Biochemist: The target is a YdeI/OmpD-associated family protein from a Flavobacteriales bacterium.

Target sequence: MKKQAPAIPTDREVVGFDTAQALDAWLDKYGTVSPGIYISIAKKGSAIPSVTYAEAVEVALCHGWIDGVKRSNDDKTFLQRFTPRSPRSIWSEINRKKVQQLIKAKLMRPAGLAAVKVAKSNGQWDKAYAPASTIQVPPDLAVALKKNTKAKGFFDTLTGTKRYAFLHRLQTAKRDETRAKRLALFIAMMERGEAFHQ

Starting minibinder: DEEFIREAVEEFIEELLDQLEDVSLEDAEINIAEELFKFLNDFLIDYLDDEEFDRLYDELFDIIYDRYVERRRRRR

Structural biologist: All the structures are computed models of binder and target together, so every binding outcome is a prediction, not a measurement.

Biochemist: What does Phe43 to Glu, in the binder's second helix, do?

Structural biologist: It is predicted to boost binding and becomes the running best. Phe43 only rests against the target's Val69. Glutamate hydrogen-bonds to that residue's backbone, forms a salt bridge with target Arg71 and lies against Arg81. With two arginines nearby, an acid probably suits this site better than a nonpolar ring.

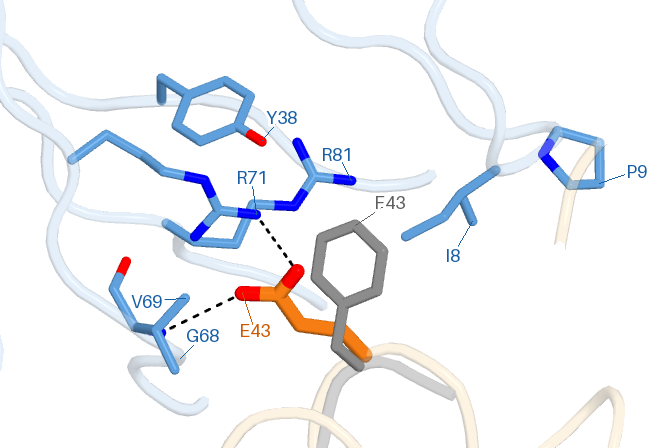
Phe43 to Glu near target Val69, Arg71 and Arg81, with the old side chain gray, the new one orange and target residues blue. In every panel, a dashed line is a polar contact in that particular model; the discussion ignores those that don't recur across predictions.

Biochemist: And Tyr65 to Trp, in the third helix?

Structural biologist: Predicted binding is about the same, so Tyr65 stays. Both rings pack against the target's His197, and losing tyrosine's hydrogen bond to its backbone seems to cost little.

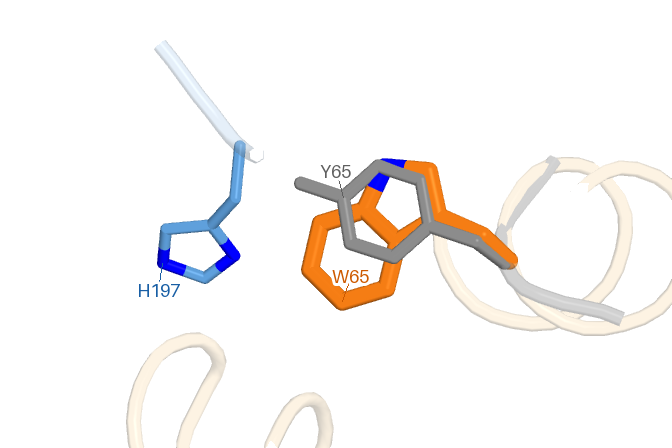
Tyr65 to Trp beside target His197.

Biochemist: What about Glu11 to Asp and Glu15 to Arg in the first helix, with Glu29 to Asp and Ile30 to Asn in the second?

Structural biologist: The mutant is level by the score and is not kept. Position 11 switches its salt bridge from target Arg12 to Arg71, and position 29 from Lys162 to Arg169. Arg15 gives up hydrogen bonds to target Ser72 for one to the Lys70 backbone, and brings positive charge close to Arg71. Asn30 adds a hydrogen bond to the target's Thr161 backbone. Gains and losses may cancel.

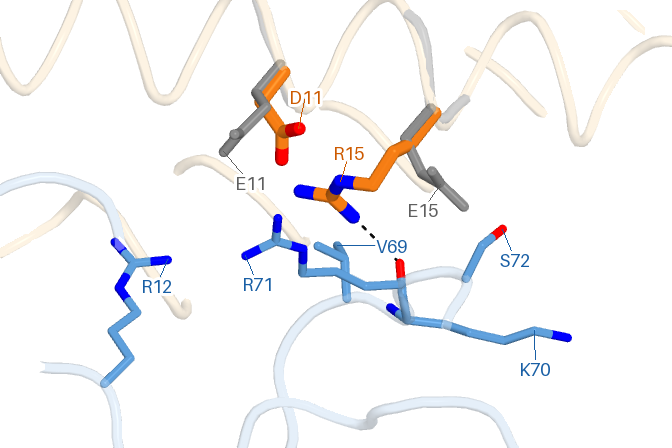
Glu15 to Arg and Glu11 to Asp near target Arg12, Lys70, Arg71 and Ser72.

Biochemist: How does Tyr47 to Gln, in the second helix, fare?

Structural biologist: It is expected to leave affinity essentially unchanged, and Tyr47 remains. The ring touches the target's Pro9 while glutamine finds no steady partner, suggesting that this contact contributes little.

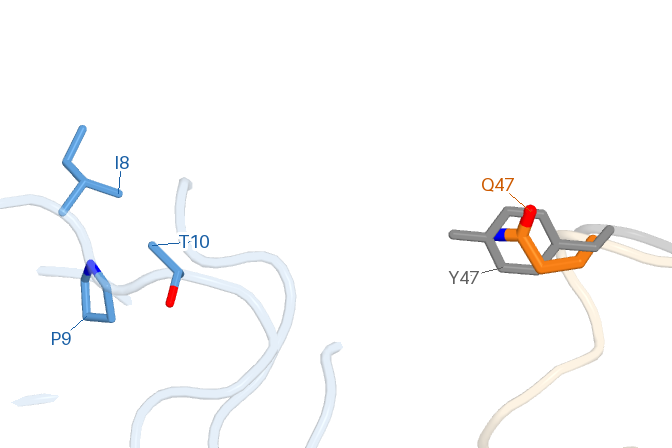
Tyr47 to Gln near target Pro9.

Biochemist: Glu51 to Leu, early in the third helix?

Structural biologist: No real change in binding is predicted, so it is set aside. Glutamate only grazes the target's Arg175. Leucine packs against it, as arginine's long hydrocarbon stem allows, but to no evident benefit.

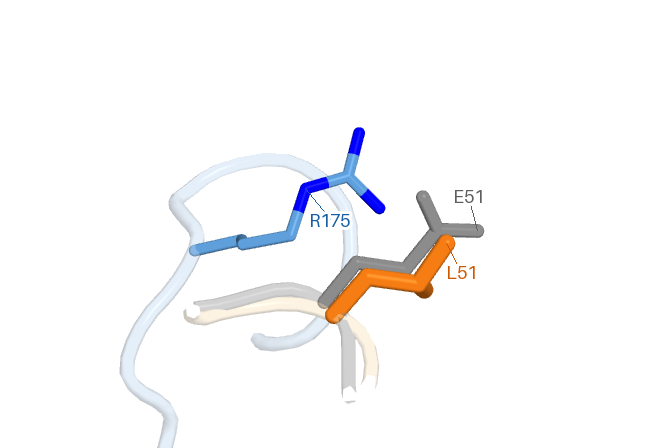
Glu51 to Leu beside target Arg175.

Biochemist: What happens with Phe39 to Trp, in the second helix?

Structural biologist: The two are comparable by the score, and Phe39 stays. The larger ring turns a glancing touch on target Val69 into packing, but the binder's Glu43 loses its salt bridge to Arg71, perhaps offsetting that.

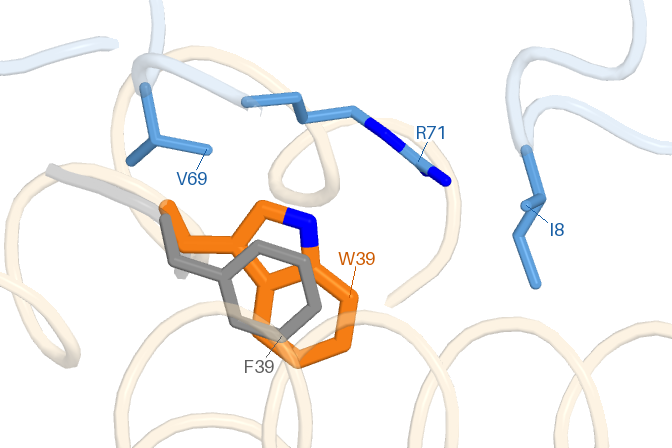
Phe39 to Trp near target Val69 and Arg71.

Biochemist: Take Leu44 to Thr in the second helix, plus Phe61 to Leu, Asp62 to Arg and Tyr65 to Asp in the third.

Structural biologist: That combination is expected to reduce affinity and is dropped. Leu61 keeps phenylalanine's contact with target Arg169 but loses His197. Asp65 bonds to both, while Thr44 and Arg62 have no steady target partner. The binder also shifts, and its Ile30 leaves target Thr161 and Tyr164. Lost hydrophobic packing may be the cost, though no single mutation can be blamed.

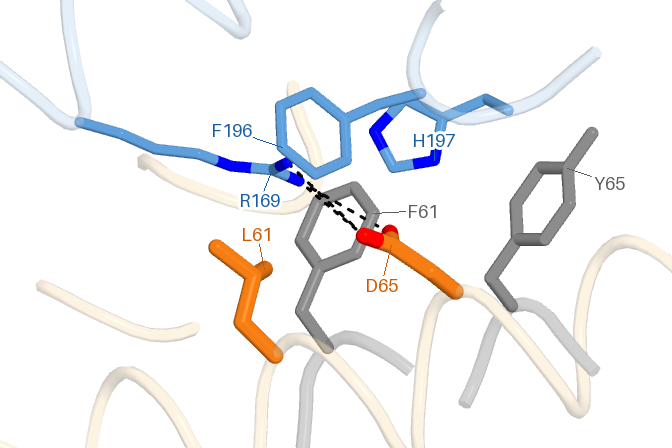
Tyr65 to Asp and Phe61 to Leu near target Arg169 and His197.

Biochemist: And Glu29 to Gln, Asp46 to Glu, Glu51 to Pro and Asp54 to Met, across the second and third helices?

Structural biologist: This mutant is inferior by the score, so the running best stands. Asp54 hydrogen-bonds to target Thr178 and the backbones of Lys174 and Arg175, whereas methionine merely leans on Arg182. Gln29 trades a salt bridge with target Lys162 for a hydrogen bond to Thr161, and Glu46 still reaches Ser86. Pro51 makes no steady contact. Losing the Asp54 network is a plausible cause, but it is not isolated.

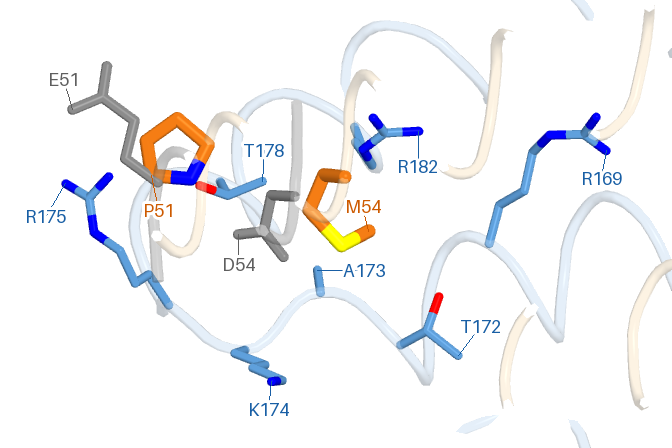
Asp54 to Met and Glu51 to Pro near target Lys174, Arg175, Thr178 and Arg182.

Biochemist: What of Leu48 to Ile, in the loop between those helices?

Structural biologist: Affinity is expected to be enhanced, and this becomes the running best. Either residue hydrogen-bonds through its backbone to target Arg88. Elsewhere, the binder's Ala33 gains contact with target His168, and its Glu34 loses Tyr164. The contacts do not clearly explain the gain.

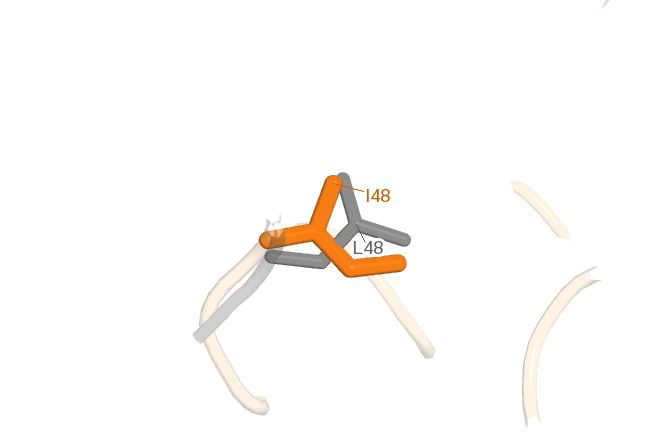
Leu48 to Ile, with no target residue close enough to be drawn.

Biochemist: How about Phe12 to Leu in the first helix, with Ile30 to Asp, Asn41 to Tyr and Asp46 to Glu in the second?

Structural biologist: It is predicted to diminish binding greatly and is discarded. The model cannot place this binder reliably, so new contacts are unknown. In the running best, Phe12 packs against target Val69, and Ile30 against Thr161 and Tyr164. Asn41 hydrogen-bonds to the target's Ile90 backbone, and Asp46 to Ser86. Burying a charge at 30 or crowding a ring into 41 could be costly, but both are conjectures.

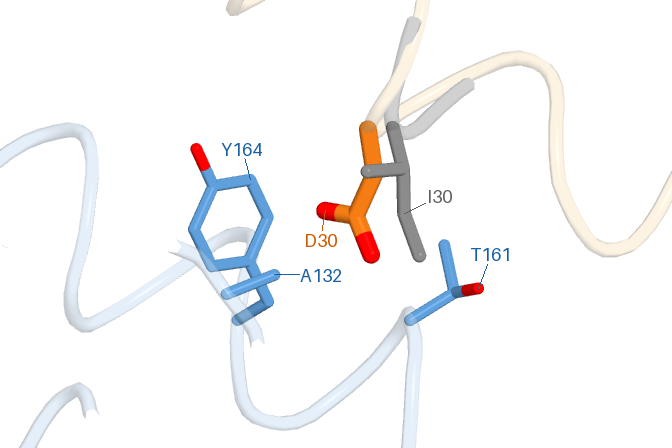
Ile30 to Asp, laid onto the earlier design's pose, near target Ala132, Thr161 and Tyr164.

Biochemist: Consider Val9 to Ala, Glu43 to Phe, Glu51 to Asp and Arg55 to Glu, spread over all three helices.

Structural biologist: Together they are expected to reduce affinity, and none is kept. Phe43 still touches target Arg81 but loses the bonds to Val69 and Arg71. Asp51 gains a salt bridge with target Arg175, while positions 9 and 55 have no steady target contact before or after. The result fits the earlier preference for Glu43, though the other mutations may contribute.

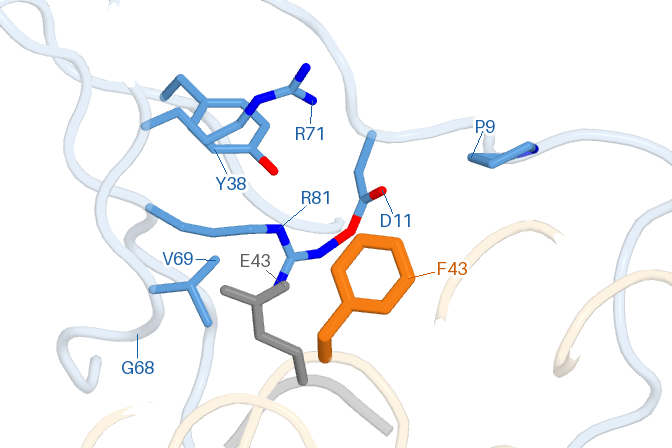
Glu43 to Phe near target Val69, Arg71 and Arg81.

Biochemist: And Glu43 to Ala on its own?

Structural biologist: Alanine is inferior by the score, so Glu43 stays. The methyl group makes neither the salt bridge nor the hydrogen bond, and only brushes target Ile8 and Pro9. Glutamate's advantage therefore seems to come from its own interactions, beyond simply removing a bulky ring.

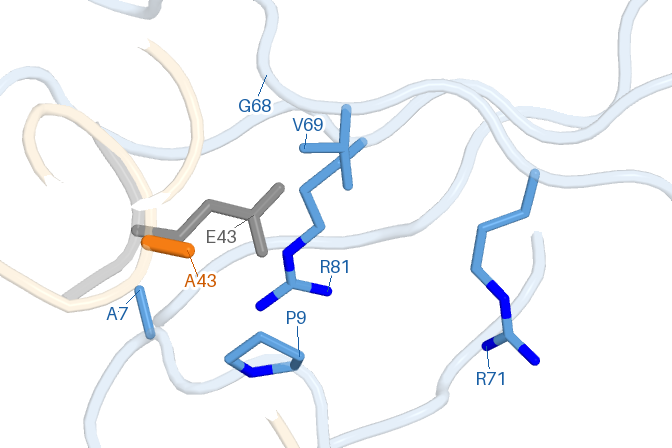
Glu43 to Ala near target Pro9, Val69, Arg71 and Arg81.

Biochemist: What does Phe37 to Tyr, in the second helix, do?

Structural biologist: Predicted affinity hardly moves, and Phe37 is retained. Both rings sit against target Tyr129 and Thr172, with tyrosine exchanging Ile90 for His168. The hydroxyl appears tolerated but finds no hydrogen bond to the target.

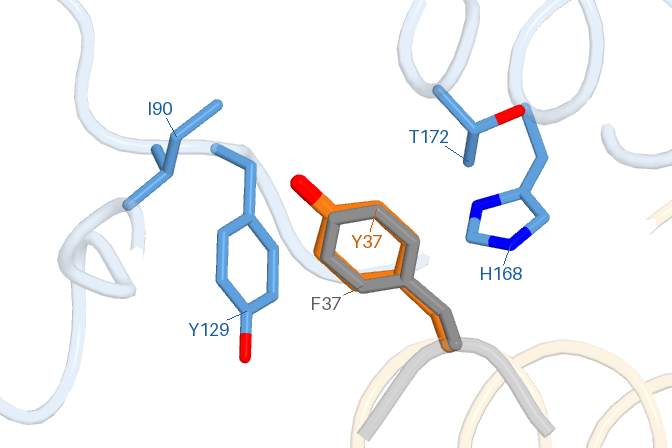
Phe37 to Tyr among target Ile90, Tyr129, His168 and Thr172.

Biochemist: What about Tyr65 to Trp now that Ile48 is present?

Structural biologist: Again the score shows no real difference, and the running best holds. Either ring packs against target His197, so extra aromatic surface seems to add little.

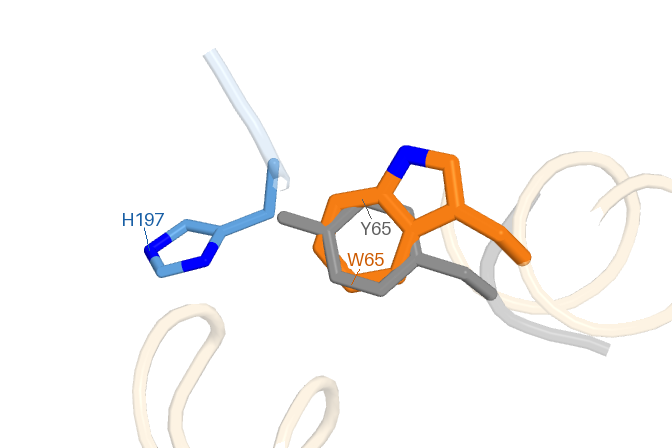
Tyr65 to Trp next to target His197.

Biochemist: And Glu29 to Val and Glu35 to Gln in the second helix, with Glu51 to Leu and Tyr65 to Trp in the third?

Structural biologist: This set is predicted to boost binding, and all of it is carried forward. Val29 keeps glutamate's packing on target Thr161 and His197 without its hydrogen bond, and Gln35 only skims Val69 and Lys70. Leu51 settles against target Arg175, and Trp65 stays on His197. The binder's Ile30 and Ala33 gain contacts with target Ala132 and Tyr164, respectively. Leu51 and Trp65 each make little difference alone, so closer nonpolar packing around Val29 may matter, but the credit cannot be divided.

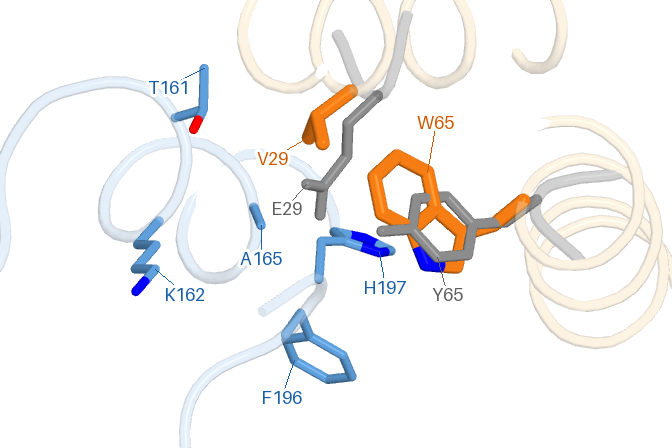
Glu29 to Val and Tyr65 to Trp near target Thr161 and His197.

Biochemist: Which design is best overall?

Structural biologist: That one, combining Val29, Gln35, Glu43, Ile48, Leu51 and Trp65. It is far superior to the start by the score, and its interface is modeled with confidence.

Final sequence: DEEFIREAVEEFIEELLDQLEDVSLEDAVINIAEQLFKFLNDELIDYIDDLEFDRLYDELFDIIWDRYVERRRRRR

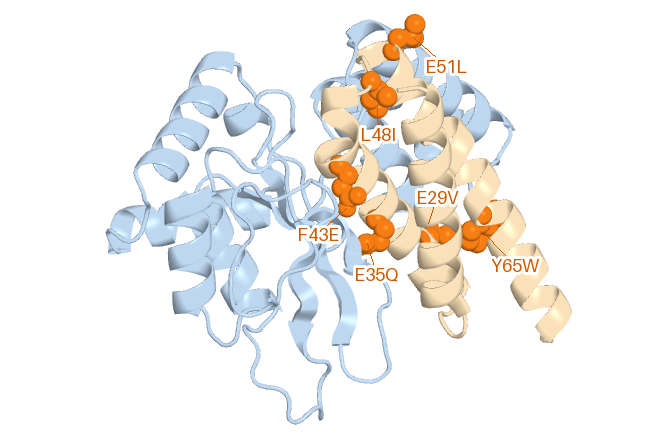
The final complex, with the target pale blue, the binder pale orange and side chains that differ from the start as orange spheres.

Biochemist: So what does this target want from a binder?

Structural biologist: The predictions most clearly favor glutamate at binder position 43, facing target Val69, Arg71 and Arg81, and isoleucine over leucine at 48. Other preferences are inferred from contacts and combined mutations. The binder's Val29, Ile30 and Ala33 provide nonpolar packing around target Thr161 and Tyr164, with aromatic rings at 37 against Tyr129 and at 61 and 65 against His197. Its Asn41 and Asp54 hydrogen-bond to target loop backbones, while Lys38, Asp50 and Asp58 pair with target Asp67, Arg88 and Arg182, respectively.

The models disfavor alanine or phenylalanine at 43, and suggest caution over disrupting the Asp54 network, shrinking Phe61, or introducing Asp30 or Tyr41. Simply enlarging the rings at 37, 39 or 65 brings no predicted gain.